Sequence edits in a nanobody directed against ClpS

The target is the ATP-dependent Clp protease adapter protein ClpS from Rhodobacterales: MQTTQTNLMTSRLTIRAQNDGSDSDIGDQNGDTALATKPKSKTARPPMYKVMLLNDDYTPMEFVVHVLERFFGIGHSGAIELMLTVHKKGLAVVGVFSHEIAETKVMQVMECARQHEHPLQCTMEKE

The starting nanobody, numbered sequentially along its chain, is: EVQLVESGGGLVQAGGSLRLSCVASGIIVRDNLMAWYRQPPGNERDWVATIYRDDTIYADSVKGRFTVSRDNAKNTLYLQMNSLEPEDTATYYCWDADNEIWGQGTLVTVSS

Backbone model:
């Protein structure tokens, strides 16, 4: 169900964490050890977090589809495929976001599920 | 061996009704996520409806007109199609999601 996840598999940000190398952000490019006054710096992307829905036997399928459409902007046919994936695989990644956005999405889904008395679980982990 | 055999297709006038059957062997239909798909002539296979235990969900294009149900004693899945329209013309397939098995399909033709 990758075509309807709004292409979240491709990074939207050019900034990502890197271990070593050169960059050109606020900090200067650094050499090996040479720039004792300037540490090596790299253009870092913020860490990204995948948000996941977990399968259960009690949450109505229509509610799962609704959650995917409303909170993740997934089109109807893609939401159906993701819902089926959650059933088949036990869980599915439904979006990838910055830490703060991922936390907000998890909270929105969990609150919506609890308000409707569904046991649906939503979680996040670093990509 | 898992087998799904659809039947009940045929020619029907617009506004009419038809009930499709999918007889399963090698699985227990109640325990599996089962679905109906359809493939209109010259087009891709489209999802129609899914049933899992007592829960059902339908494509918007068929909601209110089609009803999926099951007879556990006969291990058979049904699709009741009412208020048929020419755009419902397709080969209808039963699908078992857990084993990823398709039936052979049954042709429904809706004439205007």
């Amino acid at each position: 169900m990758q075509t309807t996840q709004t292409n979240l598999m491709t990074s939207r940000l050019t900034i990502r964490a890197q271990n070593d190398g050169s960059d050109s952000d606020i900090g200067d490019q650094n050499g090996d050890t040479a720039l004792a006054t300037k540490p090596k710096s790299k253009t870092a992307r913020p860490p990204m977090y995948k948000v996941m829905l977990l399968n259960d036997d009690y949450t109505p399928m229509e509610f799962v589809v609704h959650v995917l459409e409303r909170f993740f902007g997934i089109g109807h046919s893609g939401a159906i495929e993701l819902m089926l994936t959650v059933h088949k695989k036990g869980l599915a990644v439904v979006g990838v976001f910055s830490h703060e956005i991922a936390e907000t999405k998890v909270m929105q889904v969990m609150e919506c599920a609890r308000q409707h008395e569904h046991p649906l679980q939503c979680t996040m982990e670093k990509e | 061996e898992v087998q799904l055999v659809e039947s009940g297709g045929g020619l029907v006038q617009a506004g009419g009704s038809l009930r499709l059957s999918c007889v399963a062997s090698g699985i227990i239909v109640r325990d599996n996520l089962m679905a109906w798909y359809r493939q209109p002539p010259g087009n891709e296979r489209d999802w129609v409806a899914t049933i899992y235990r007592d829960d059902t969900i339908y494509a918007d294009s068929v909601k209110g007109r089609f009803t999926v149900s099951r007879d556990n004693a006969k291990n058979t899945l049904y699709l009741q199609m009412n208020s048929l329209e020419p755009e419902d013309t397709a080969t209808y397939y039963c699908w078992d999601a857990d084993n990823e098995i398709w039936g052979q399909g049954t042709l429904v033709t809706v004439s205007s």

All structures and changes in binding described here are computational predictions, not experimental observations.

The first variant carries two edits in CDR2 of the nanobody, R to F at position 53 and I to D at position 57. R53 forms a salt bridge with target D57, and I57 lies against target M61, E62 and V65. The pair is predicted to destabilize the complex severely, and no reliable binding arrangement emerges. Either edit could be responsible, since one removes a charge pair and the other brings a carboxylate to a largely nonpolar patch beside acidic E62. The starting sequence remains the working design.

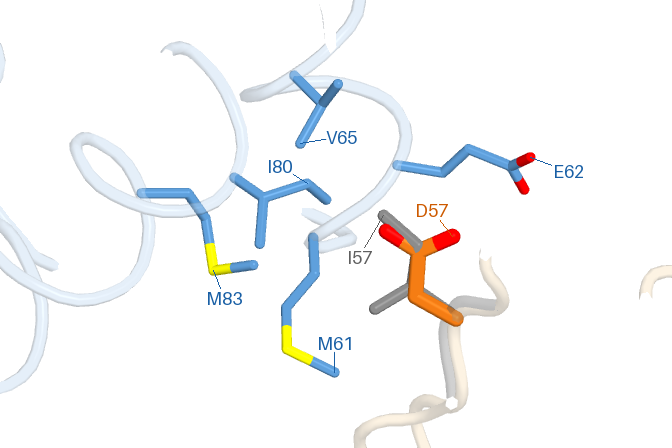
I to D at position 57, laid onto the earlier pose near target M61, E62 and V65, with the old side chain gray, the new one orange and target residues blue. In every panel, a dashed line is a polar contact in that particular model; the text follows the consensus of the predictions, so the two can differ.

The next variant combines I to L at position 57 with A to V at position 97, in CDR3. I57 contacts target M61, E62 and V65, whereas A97 only grazes target K88. Predicted affinity increases, and this becomes the working design. L57 keeps M61 and E62, and V97 reaches target L84, although the nanobody loses the contact of D55 with target P60 and the salt bridge from K63 to target E62. The added nonpolar contact or a better fit of leucine may outweigh these losses.

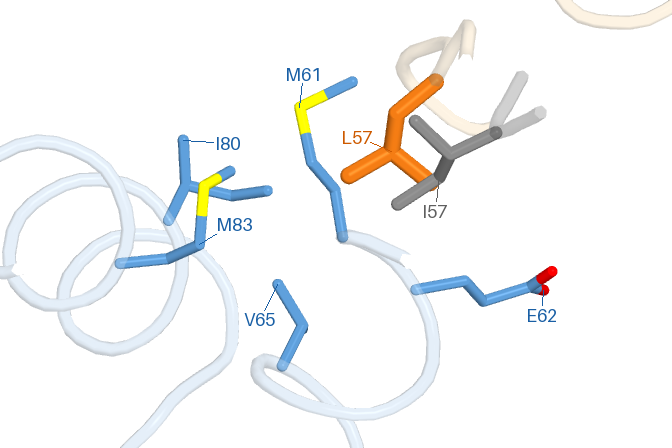
I to L at position 57, with target M61, E62, V65 and I80.

Y to F at position 52, in CDR2, is then paired with E to D at position 100, in CDR3. Y52 hydrogen-bonds to target D57 and rests against target H87, and E100 forms a salt bridge with target K88. The modelled interface improves, and both edits are carried forward. F52 touches D57, M61 and H87, and the shorter D100 retains the salt bridge. Nanobody V97 shifts from target L84 to K88, and D98 settles against H87. Closer nonpolar packing around the ring may compensate for the lost hydrogen bond, but neither edit is tested alone.

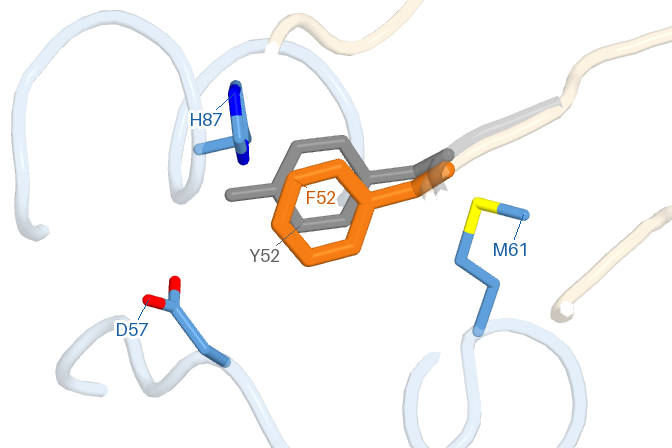
Y to F at position 52, with target D57, M61 and H87.

Three edits follow together: F to I at position 52, D to S at position 55 and D to S at position 100. F52 spans target D57, M61 and H87, D55 hydrogen-bonds to the backbone of M61, and D100 pairs with target K88. This variant underperforms badly in silico and is set aside. The model cannot place it with confidence, perhaps because an aromatic ring and two interacting carboxylates disappear at once.

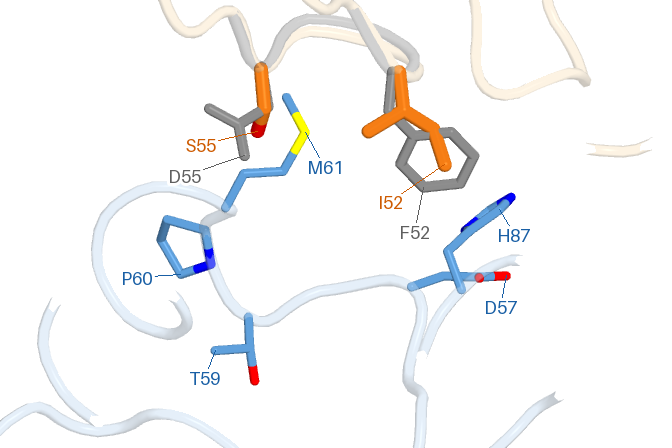
F to I at position 52 and D to S at position 55, laid onto the earlier pose near target D57, P60, M61 and H87.

Another variant has D to E at position 55 and D to L at position 100, replacing the residues that engage the backbone of target M61 and the charge of target K88. The edits are predicted to impair binding and are not retained. E55 contacts target P60 and hydrogen-bonds to the backbone of both M61 and E62, though it approaches the like charge of E62. L100 still touches K88 but cannot form a salt bridge, which is a plausible cost. Nanobody R53 gains a backbone hydrogen bond to target D57, while F52 loses its contact with that residue and D98 no longer lies against H87.

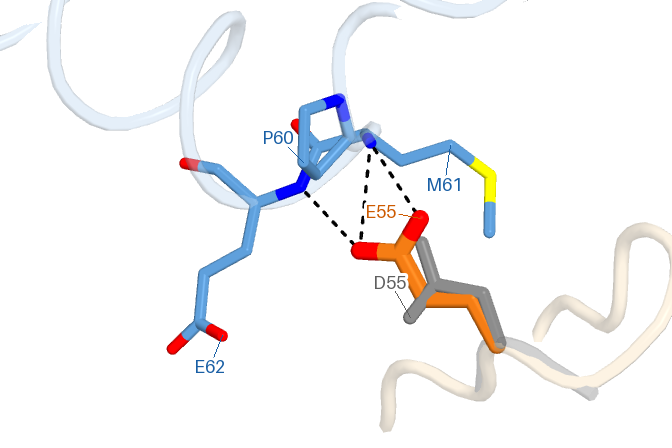
D to E at position 55, with the old binder laid onto the new pose near target P60, M61 and E62.

F to L at position 52 is next combined with L to I at position 57. In the working design, F52 meets target D57, M61 and H87, and L57 meets target M61, E62 and I80. Predicted affinity decreases sharply, so the working design stands. L52 reaches only M61, I57 exchanges I80 for V65, and nanobody D98 loses its packing against H87. An aliphatic side chain at position 52 seems unable to cover the surface that the flat ring spans, although the second edit may contribute.

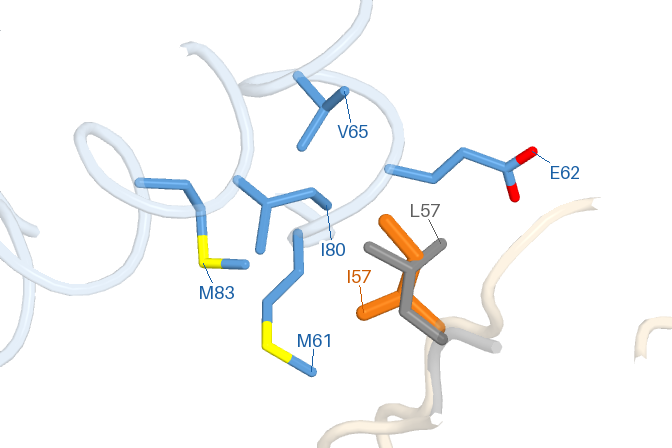
L to I at position 57, with target M61, E62, V65 and I80.

The following variant has F to Y at position 52, D to N at position 98 and D to E at position 100. Besides the three contacts of F52, these edits concern the hydrogen bond from D98 to target H87 and the salt bridge from D100 to target K88. The modelled interface deteriorates markedly, and the variant is dropped. Y52 hydrogen-bonds to target D57 but leaves M61, E100 keeps the salt bridge, and N98 loses H87 and only brushes K88. Two edits reverse an earlier favorable pair, so the decline cannot be assigned to position 98 alone.

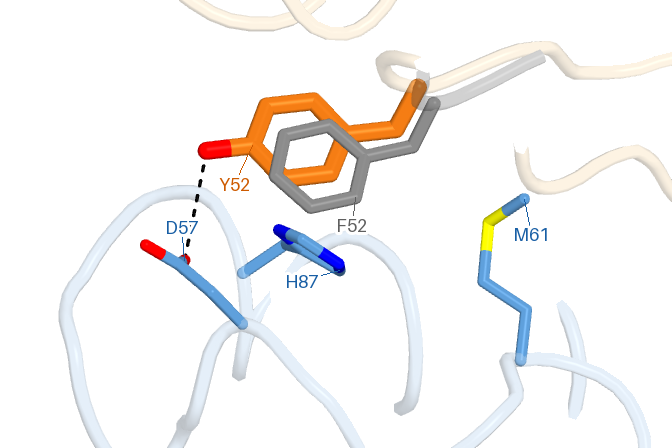
F to Y at position 52, with target D57, M61 and H87.

I to L at position 51, in CDR2, is tested with D to S at position 98. I51 makes only marginal contact with target M61, while D98 lies against target H87 and hydrogen-bonds to it. The variant underperforms the working design in silico and is not kept. Neither new residue contacts the target consistently, and nanobody V97 moves from K88 back to L84. Serine is probably too short to hold H87, though an indirect effect of L51 on its loop is also possible.

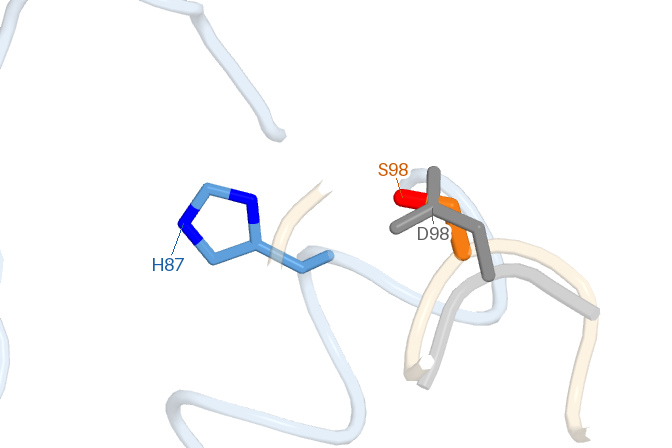
D to S at position 98, with target H87.

A further variant pairs R to K at position 53 with L to N at position 57. R53 supplies the salt bridge to target D57, and L57 covers target M61, E62 and I80. Together they are predicted to destabilize the complex greatly, leaving no dependable model of it, and are discarded. Lysine preserves the positive charge, so the polar amide in a mostly hydrophobic site is the likelier cause.

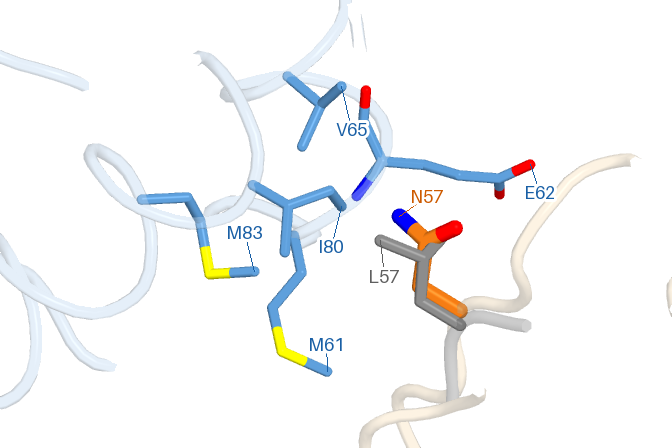
L to N at position 57, with target M61, E62, V65 and I80.

R to Y at position 53, L to A at position 57 and D to N at position 100 are then introduced together. The original residues form the salt bridges to target D57 and K88 and fill the site by target M61 and I80. A large drop in predicted affinity follows, and the working design is unchanged. No trustworthy complex is obtained, which may reflect the combined loss of two charges and most of the leucine side chain.

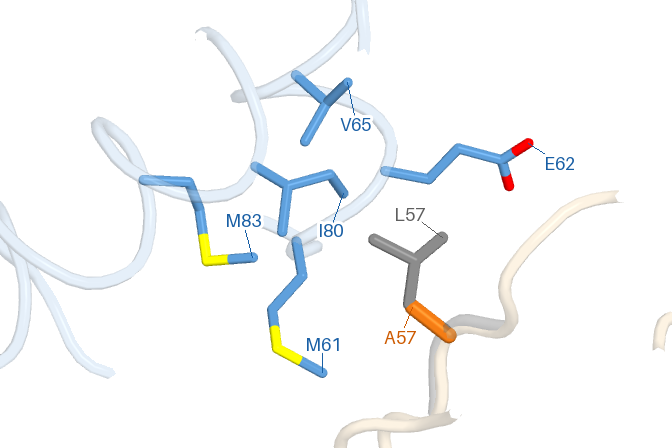
L to A at position 57, laid onto the earlier pose near target M61, E62 and I80.

In the next variant, L to I at position 33, in CDR1, accompanies L to N at position 57. L33 sits against target L84 and H87, and L57 against target M61, E62 and I80. The edits are predicted to impair binding severely and are rejected. Once again a variant with N57 has no well-defined placement, supporting the inference that this site needs a hydrophobic residue. The effect of I33 cannot be separated out.

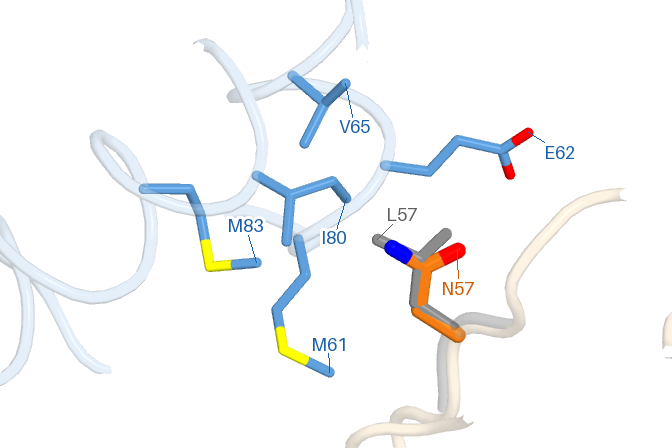
L to N at position 57, laid onto the earlier pose near target M61, E62, V65 and I80.

Two CDR3 acids then become amides, through D to N at position 98 and D to Q at position 100. D98 hydrogen-bonds to target H87, and D100 is the charge partner of target K88. The modelled interface deteriorates substantially, so both aspartates stay. N98 makes only glancing contacts with H87 and K88, and Q100 touches K88 without a salt bridge. Nanobody F52 also loses target M61, and V97 loses K88. Because the amides resemble the acids in shape, the result suggests that negative charge matters here.

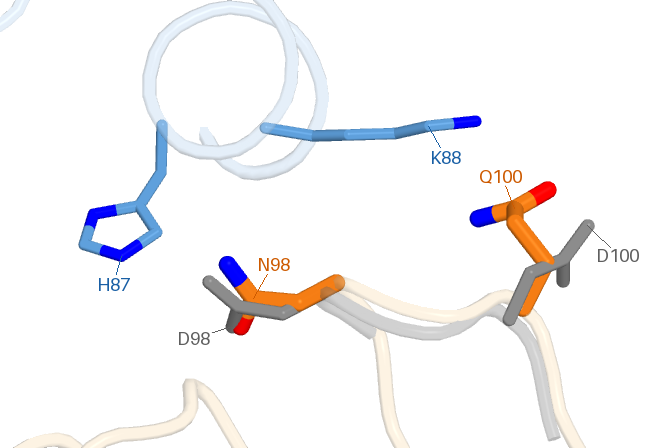
D to N at position 98 and D to Q at position 100, with the old binder laid onto the new pose near target H87 and K88.

Another variant combines I to T at position 51, L to I at position 57 and D to S at position 100. I51 skims target M61, L57 contacts M61, E62 and I80, and D100 pairs with K88. Predicted affinity decreases, and none of the edits is adopted. T51 remains peripheral, I57 misses I80, and S100 offers K88 a hydrogen bond in place of the salt bridge. Nanobody T50 gains target L84, but F52, V97 and D98 each lose a packing contact. Several small losses probably add up.

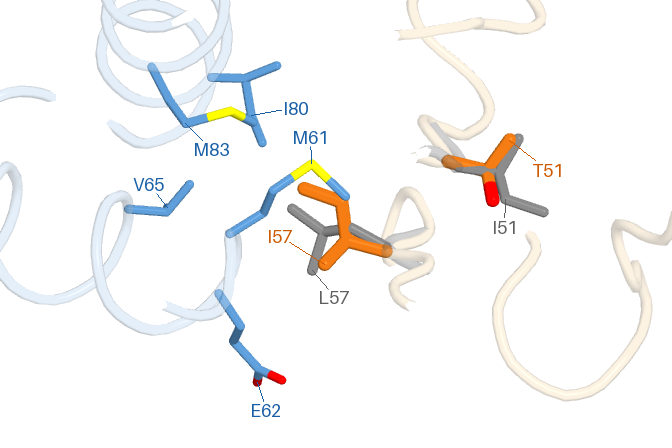
L to I at position 57 and I to T at position 51, with the old binder laid onto the new pose near target M61, E62 and I80.

I to H at position 51 is next paired with D to M at position 55. I51 has little contact with target M61, whereas D55 touches it and hydrogen-bonds to its backbone. In silico the variant underperforms by a wide margin and is abandoned, with its position on the target unresolved. Methionine is a poor substitute for a carboxylate as a hydrogen-bond acceptor, and histidine may also disturb CDR2.

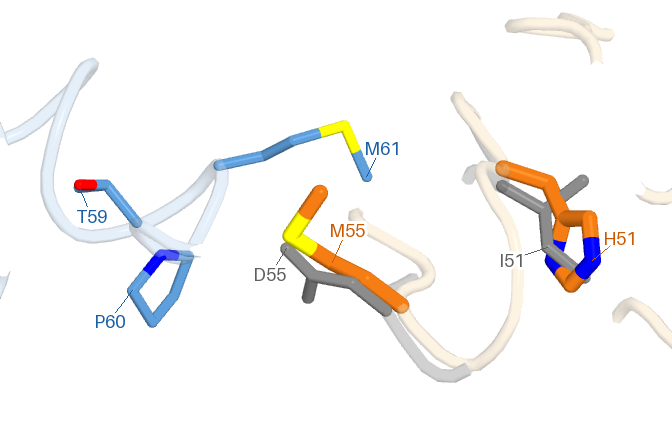
D to M at position 55 and I to H at position 51, laid onto the earlier pose near target T59, P60 and M61.

Two lysines are introduced by F to K at position 52 and D to K at position 100. F52 lies across target D57, M61 and H87, and D100 forms the salt bridge with target K88. These edits are predicted to destabilize the complex strongly and are not carried forward. K52 forms a salt bridge with target D57 and still touches H87, but nanobody R53 loses its own bridge to D57, and D98 loses packing against H87. K100 makes scant contact with K88, as expected for like charges. The new salt bridge appears merely to replace an existing one, at the expense of contact with M61.

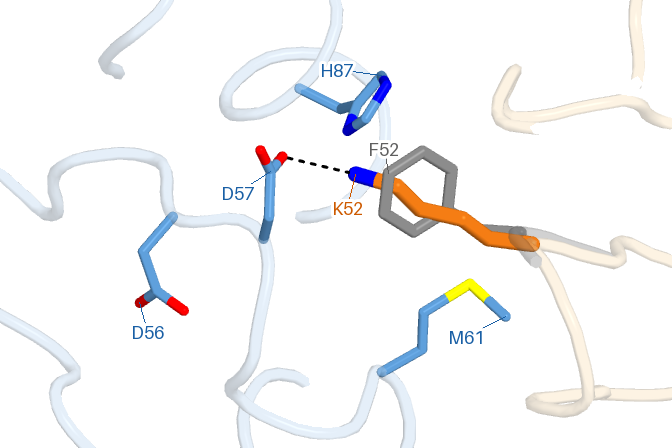
F to K at position 52, with target D56, D57, M61 and H87.

A variant confined to CDR2 carries R to K at position 53, D to E at position 55 and T to I at position 56. R53 forms the salt bridge with target D57, D55 binds the backbone of target M61, and T56 only grazes M61. The combination is predicted to improve binding and becomes the working design. K53 hydrogen-bonds to the backbone of D57 in place of the salt bridge, I56 has no stable target contact, and nanobody V97 gains H87. E55 touches target P60 and M61 and hydrogen-bonds to the backbone of M61 and E62, which may outweigh its proximity to the charge of E62. No single edit can be credited, but the earlier declines with K53 and E55 may well have come from the accompanying N57 and L100.

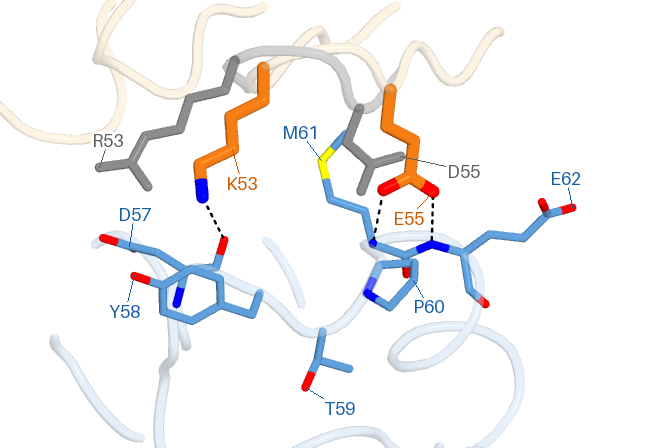
D to E at position 55 and R to K at position 53, with target D57, P60, M61 and E62.

This last variant is the best overall, with a confidently modelled interface and a predicted affinity far above that of the starting nanobody. It carries F52, K53, E55, I56, L57, V97 and D100, and its sequence is: EVQLVESGGGLVQAGGSLRLSCVASGIIVRDNLMAWYRQPPGNERDWVATIFKDEILYADSVKGRFTVSRDNAKNTLYLQMNSLEPEDTATYYCWDVDNDIWGQGTLVTVSS

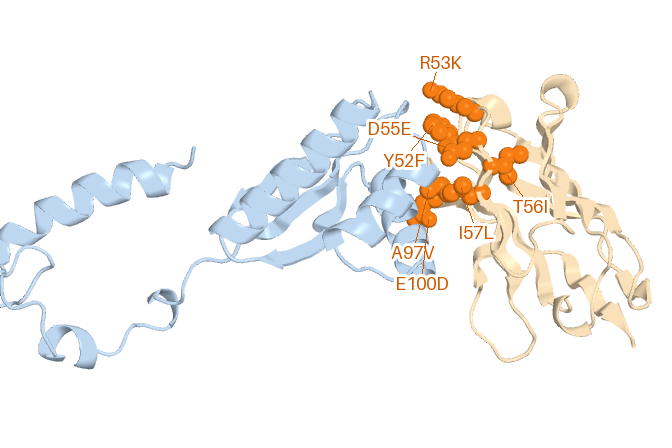
The final complex, with the target pale blue, the binder pale orange and the side chains that differ from the start shown as orange spheres.

For this target, the predictions favor a hydrophobic center with well-placed charges at its edges. In CDR2, they favor phenylalanine at position 52, spanning target D57, M61 and H87, and leucine at position 57, against M61 and E62. Position 53 suits a basic residue near target D57, and position 55 an acid, glutamate in the best design, that accepts hydrogen bonds from the backbone of M61 and E62. In CDR3, valine at position 97 and aspartates at positions 98 and 100 engage target H87 and K88. Nanobody L33, Y37, W47, T50 and W95 complete the modelled interface with target M61, I80, E81, L84, H87 and K88, although only L33 among them is ever edited.

The predictions disfavor small or polar residues at position 57, nonaromatic residues at 52, aromatic residues at 53, and loss of the negative charge at 55, 98 or 100. Because every variant carries several edits, these preferences are inferred from combinations, and the best supported are those that recur: a bulky hydrophobic residue at 57, a ring at 52 and acids facing target H87 and K88.